Target, the Rpo8 subunit of DNA-directed RNA polymerase from Sulfolobaceae: MLSKNSYEYQELCRITSIEQGAIRGIDVIKLDCGKIKIDVDMISQINVFTANQQVKFIISKNKPEFTNNDFCAHGYVVTEKHQESYVTIISLFGPLIRIVSDESFCNKYNISIMDHVYVCIIKT

Starting design, an 82-residue minibinder: SEKELFKKLFKLIEEGKYEKAFEALEKYVKENNLSAEEAAELESAFFYSLPEMIEGYSEEEKEEIKEAAEELFERMYEKMNQ

Modelled complex:
């Protein structure tokens, strides 16, 4: 029997803040993953996370295991732009994920533009 | 306007006129010179407005409309990323 045991990207991150987004009812979860900073749009009504919480952030082409206390969604990589830093945009068909890094996130983690991915935030 | 686009996209998607829906989206993106990131923000706004537009449809119809809208935007990004 074969099983998938690795993810394209997996990091222990700290939620530094949960901020009100531009639209009422949408929060932005700010994650500090070390060298990588991640913003996650989240519908306020379903948000189970709080500031200063440590979480596992996962991007995977295969569906991870998760529980009702976690967040997982399906989406795809829209684009990656490079100005002063790299910004990678993932669409979750409504919510957006913004990944800020000092090197190409897609190249480093073998993710291609328009790949379908699962994005999960797992409580630790 | 964005509101006018969303009404047009929804109507065309609901009627199964997917090529016409894509043409309308493509025209809007070109006329407004949108980047891929700006198109992603447009997609986000569309999907946030969609629940009100599909209220009253069956769950199967809602899923079909959502899938068609997803394919529409994915097709747009594939063209923009070429």
């Amino acid at each position: 029997m074969l099983s998938k045991n690795s993810y394209e990207y997996q990091e222990l991150c700290r939620i530094t803040s949960i901020e009100q987004g531009a639209i009422r009812g949408i929060d932005v979860i700010k994650l500090d993953c070390g060298k990588i900073k991640i913003d996650v749009d989240m519908i306020s009504q379903i948000n189970v996370f709080t500031a200063n919480q440590q979480v596992k952030f996962i991007i995977s082409k295969n569906k991870p295991e998760f529980t009702n206390n976690d967040f997982c969604a399906h989406g795809y990589v829209v684009t990656e732009k490079h100005q002063e830093s790299y910004v990678t945009i993932i669409s979750l068909f409504g919510p957006l994920i913004r990944i800020v890094s000092d090197e190409s996130f897609c190249n480093k983690y073998n993710i291609s533009i328009m790949d379908h991915v699962y994005v999960c935030i797992i409580k630790t | 306007s964005e509101k006018e686009l969303f009404k047009k996209l929804f109507k065309l998607i609901e009627e199964g006129k997917y090529e016409k829906a894509f043409e309308a989206l493509e025209k809007y993106v070109k006329e407004n010179n949108l980047s891929a990131e700006e198109a992603a923000e447009l997609e986000s706004a569309f999907f946030y407005s969609l629940p009100e537009m599909i209220e009253g449809y069956s769950e199967e119809e809602k899923e079909e409309i959502k899938e068609a809208a997803e394919e529409l935007f994915e097709r747009m990004y594939e063209k923009m990323n070429q």

The site comprised a strand surface of the target, including Y76, V78, I89, S91, L96, R98, M114 and H116, and loops bearing I23, F93, G94, P95 and I113. The binder met it with helix 3 (contacts from A36 to Y48) and helix 4 (E70 to N81). All structures were modeled, and every statement about binding is a prediction from those models, not a measurement. Each mutant was made from, and compared with, the best design so far, called the template.

The first substitution was E37→K in helix 3, where the glutamate formed a salt bridge with target K81 and lay against I89. It was predicted to leave binding essentially unchanged and was not kept. The lysine still touched I89, but the bridge disappeared, as did another between binder E41 and target R98 and a contact between binder N81 and target I113. These salt bridges apparently contributed little net stability.

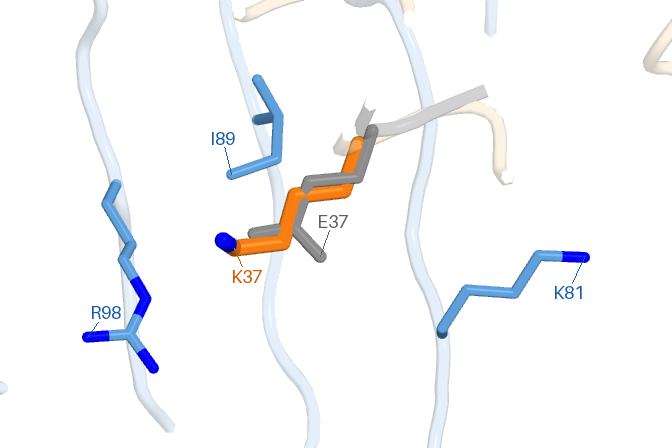
E37→K is shown with target K81, I89 and R98, with the old side chain gray, the new one orange and target residues blue. These views use one predicted model apiece and draw its polar contacts as dashes; the text follows the consensus of the predictions, so the two can differ.

In helix 4, E78→K reversed the charge of a residue resting on target M114. The mutant was predicted to improve binding and became the template. The lysine touched the same methionine, so the contacts did not account for the gain, although removing a negative charge here may have helped.

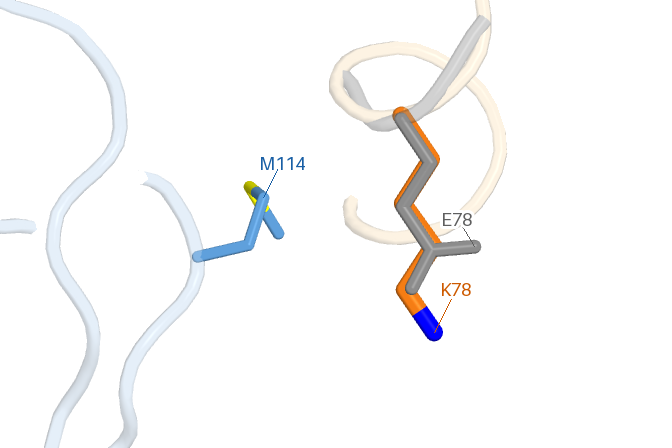
E78→K is shown with target M114.

E70→L placed a hydrophobic side chain where a helix 4 glutamate had lain against target F93. This was computed to be strongly unfavorable. Leucine kept that contact, and binder S44 gained one with target G94, leaving no evident cause for the penalty.

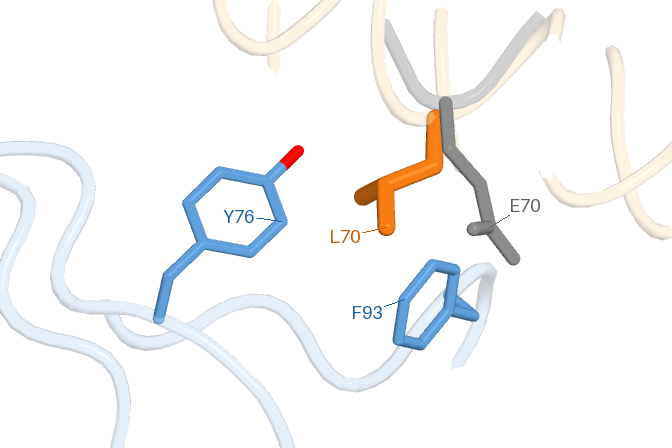
E70→L is shown with target Y76 and F93.

Binder E74, which contacted target Y76, M114 and H116 and hydrogen-bonded to the histidine, was tested with E74→Q. The substitution was predicted to stabilize the complex and was carried forward alongside K78. Glutamine retained the hydrogen bond and the packing with Y76 and M114. A neutral amide probably suited these largely nonpolar neighbors better than a carboxylate, which is costly to shield from water.

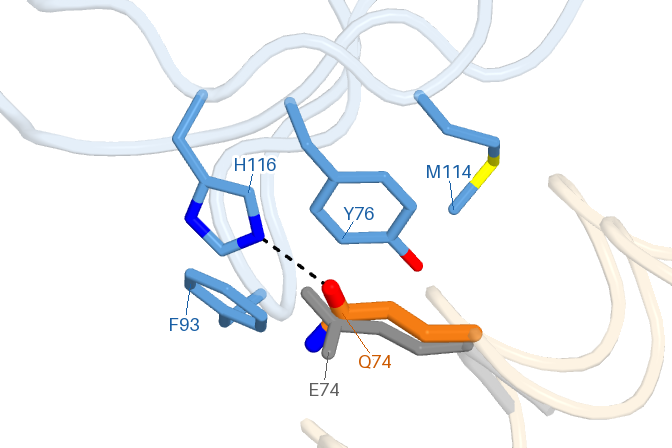
E74→Q is shown with target Y76, F93, M114 and H116.

E37→W introduced a large aromatic ring at a residue that, in this template, touched only target I89. Binding was predicted to be severely impaired. Tryptophan reached target V87 as well as I89, so the extra hydrophobic contact brought no net benefit. Since lysine had been tolerated, the position may accept flexible, polar side chains more readily than a rigid, bulky one.

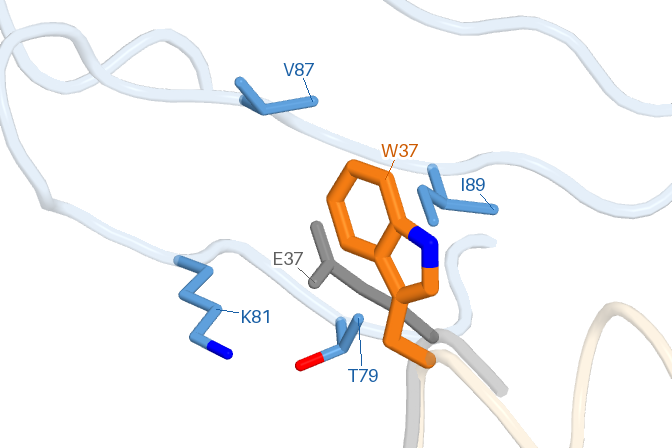
E37→W is shown with target T79, K81, V87 and I89.

E43→D shortened a helix 3 side chain that hydrogen-bonded to both Y76 and S91 of the target. The models predicted a large destabilization of the complex. Aspartate kept only the bond to Y76, and the binder shifted on the target. Glutamate's additional methylene was probably needed to reach both hydroxyl groups at once.

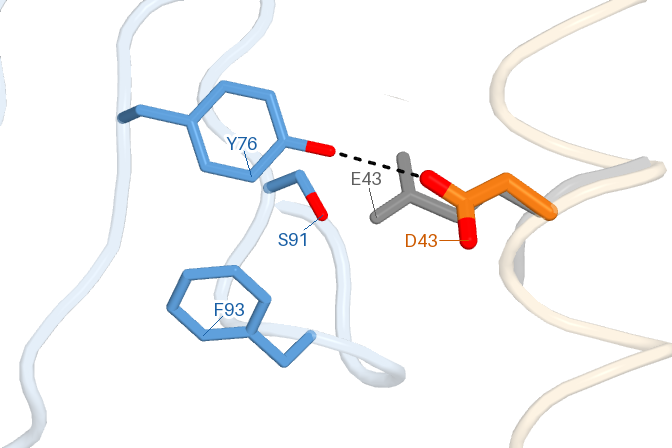
E43→D is shown with target Y76, S91 and F93.

The same shortening was applied in E70→D, at the glutamate lying against target F93. It was computed to be highly unfavorable. Aspartate still touched F93, while binder S44 lost target L96 and binder N81 regained target I113. Neither a hydrophobic residue nor a shorter acid had replaced E70 successfully, suggesting that length and polarity both mattered, though the contacts did not show why.

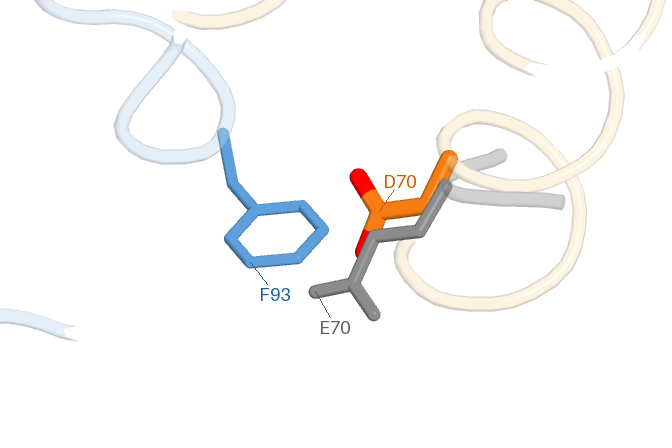
E70→D is shown with target F93.

F47→Y added a hydroxyl to the helix 3 ring that packed against target F93. This mutant was predicted to impair binding sharply. Tyrosine contacted target G94 in addition to F93 but made no hydrogen bond to the target. The hydroxyl may have been crowded against the loop, or partly buried without a partner.

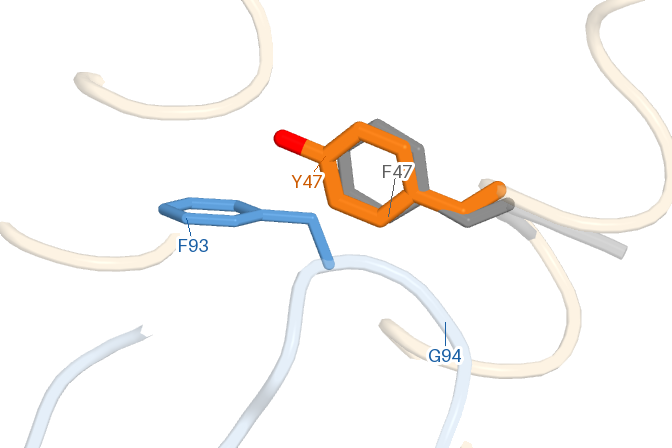
F47→Y is shown with target F93 and G94.

E41→L replaced a helix 3 glutamate that only grazed target L96 and R98 in the template. The complex was predicted to be greatly destabilized. Leucine found no persistent partner, the binder moved, and binder Y77 lost its contact with target M114. Even a loosely engaged acid near R98 may have helped to orient the helix.

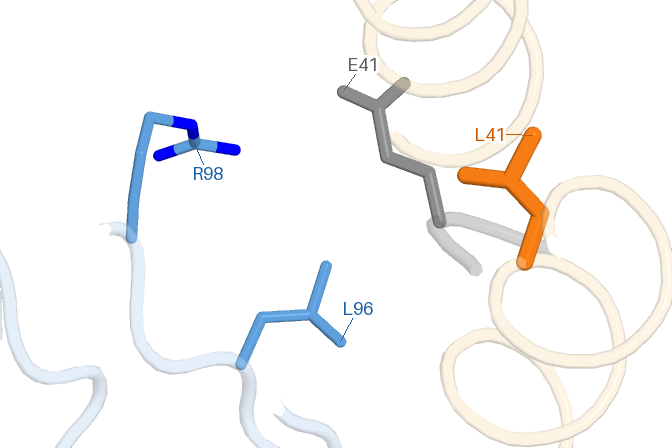
E41→L is shown with target L96 and R98.

At the far end of the helix 3 contact surface, Y48→R exchanged a ring that lay across target I23, I26, G94 and P95. The substitution was predicted to impair binding. Arginine kept I23, touched G25 and hydrogen-bonded to the backbone of target R24, but it gave up the other three partners. Binder F47 gained target G94, and binder S44 lost target L96. The new hydrogen bond apparently did not compensate for withdrawing an aromatic ring from this hydrophobic patch.

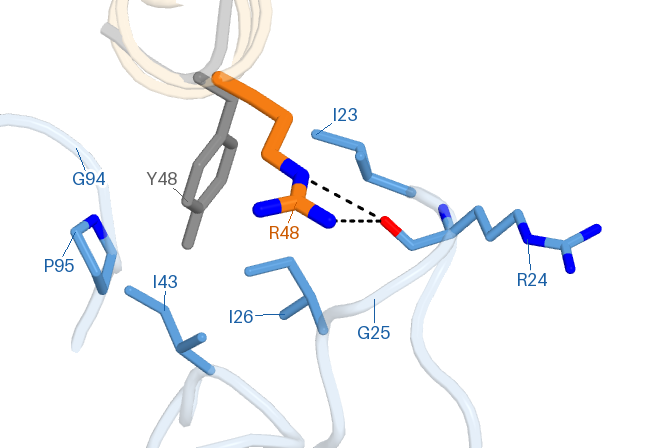
Y48→R is shown with target I23, R24, G25, I26, I43, G94 and P95.

F73→I altered a helix 4 residue that made only marginal contact with target Y76. It was computed to be very unfavorable. Isoleucine touched Y76 just as lightly, but the binder repositioned, with its F47 reaching target G94 and its N81 losing a hydrogen bond to the backbone of target V78. The phenylalanine may have acted indirectly, by supporting the binder's helices.

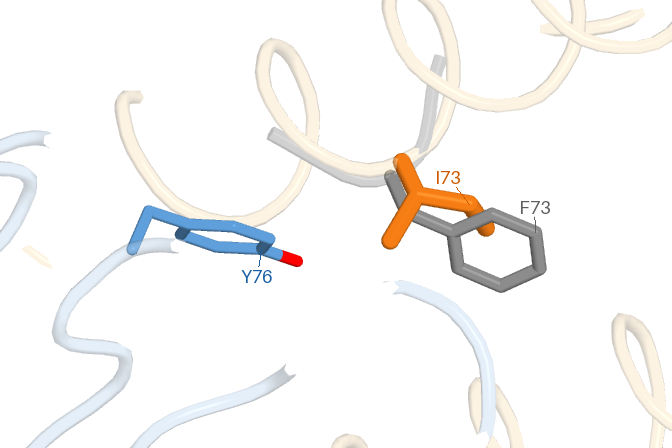
F73→I is shown with target Y76.

F73→L offered leucine, which favors helices more than isoleucine does, in place of the same ring at the fringe of target Y76. A large impairment of binding was again predicted. Contact with Y76 stayed marginal, and binder N81 picked up target I113. The interface did not explain the loss, but the two mutants together suggested a need for the ring's size or shape.

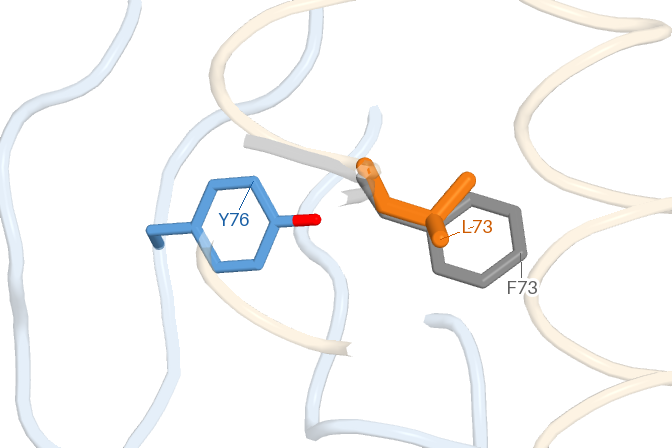
F73→L is shown with target Y76.

Q74→M removed the amide that hydrogen-bonded to target H116 and packed with Y76 and M114. The mutant was predicted to destabilize the complex. Methionine contacted all three residues and target F93, and binder N81 touched target I113, but the hydrogen bond was gone. In this template, the broader packing seemingly fell short of replacing it.

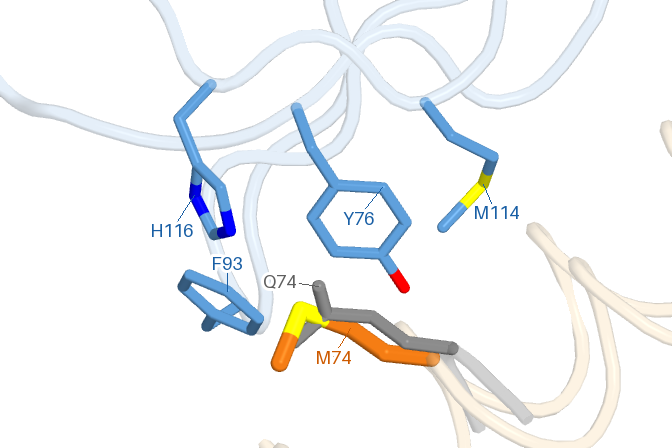
Q74→M is shown with target Y76, F93, M114 and H116.

Y77→V reduced the size of a helix 4 residue seated on target Y76, V78 and M114. It was predicted to improve binding, and the mutant, which also carried Q74 and K78, became the template. Valine kept all three partners. New contacts joined binder E43, Q74 and N81 to target Y76, F93 and I113, respectively, while binder A40 lost target L96. The compact side chain probably let neighboring residues settle more closely onto the target.

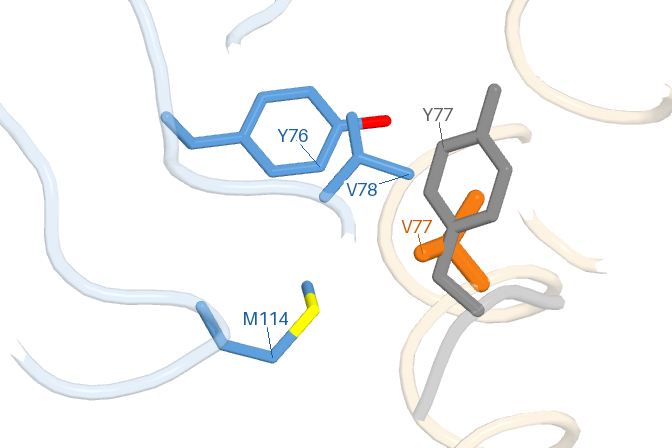
Y77→V is shown with target Y76, V78 and M114.

A40→M enlarged a small helix 3 residue facing target V78. The models predicted this to be strongly unfavorable. Methionine reached target I89 as well as V78, but binder A36 lost target T79, and binder E37 lost both its contact with I89 and a salt bridge it had formed with R98. The longer side chain probably wedged this end of the helix away from the strands.

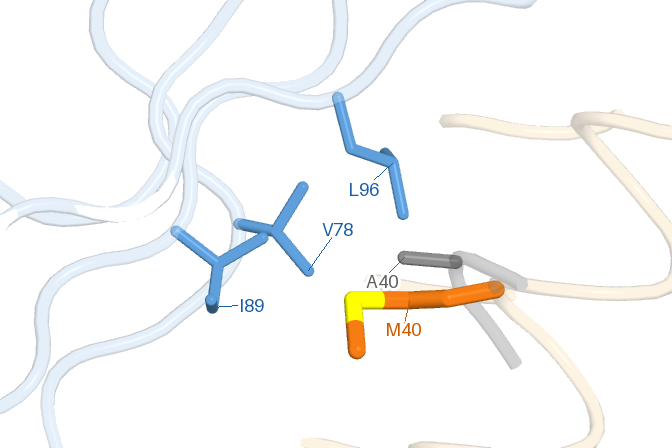
A40→M is shown with target V78, I89 and L96.

Q74→M was then made in the V77 template, where the glutamine lay against target Y76 and F93 and hydrogen-bonded to H116. Predicted binding was about the same, and glutamine was retained. Methionine packed with all three residues without the hydrogen bond. The contrast with the earlier result suggested that the balance between packing and hydrogen bonding here depended on the neighboring residue at position 77.

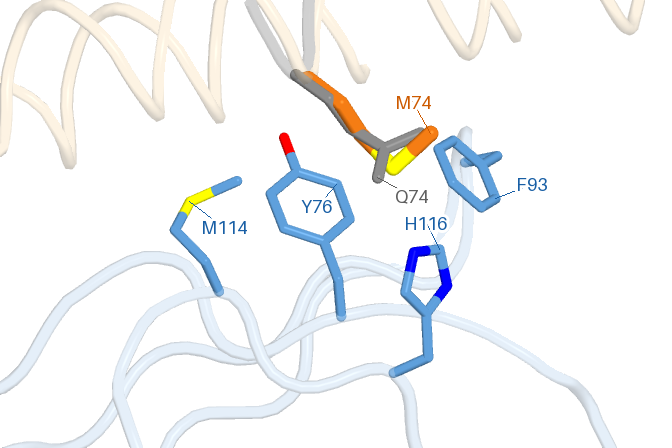
Q74→M is shown in the V77 template with target Y76, F93, M114 and H116.

K78→Y put an aromatic ring in place of the lysine touching target M114. The substitution was computed to be neutral and was not adopted. Tyrosine made the same contact, which suggested that the earlier gain came more from losing glutamate than from adding a positive charge.

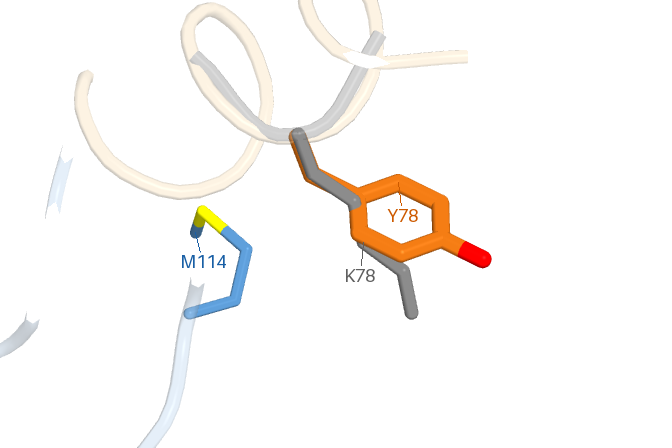
K78→Y is shown with target M114.

The best design overall combined E78→K, E74→Q and Y77→V, all in helix 4. It was predicted to bind far better than the starting design, and its interface was modeled with confidence.

Final design: SEKELFKKLFKLIEEGKYEKAFEALEKYVKENNLSAEEAAELESAFFYSLPEMIEGYSEEEKEEIKEAAEELFQRMVKKMNQ

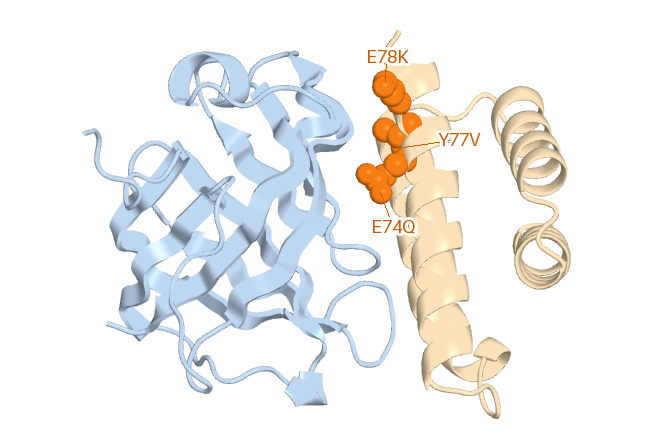
The final complex is shown with the target pale blue, the binder pale orange and the side chains that differ from the start as orange spheres.

On helix 3, the predictions favored a small residue at position 40 over target V78, and a glutamate at 43 long enough to bridge target Y76 and S91. They also favored phenylalanine at 47 against target F93 and tyrosine at 48 on the patch formed by target I23, I26, G94 and P95. Binder S44 and N81, which hydrogen-bonded to the target backbone at G94 and V78, were never varied.

On helix 4, the models preferred an uncharged residue at 74 beside target H116, with glutamine the more consistent choice, a compact hydrophobic residue at 77, and lysine or tyrosine over glutamate at 78. Binder E41, E70 and F73 were best left in place despite their sparse contacts. The predictions argued against bulk at 37 or 40, shorter acids at 43 or 70, leucine at 41 or 70, a hydroxyl at 47, and loss of the ring at 48 or 73.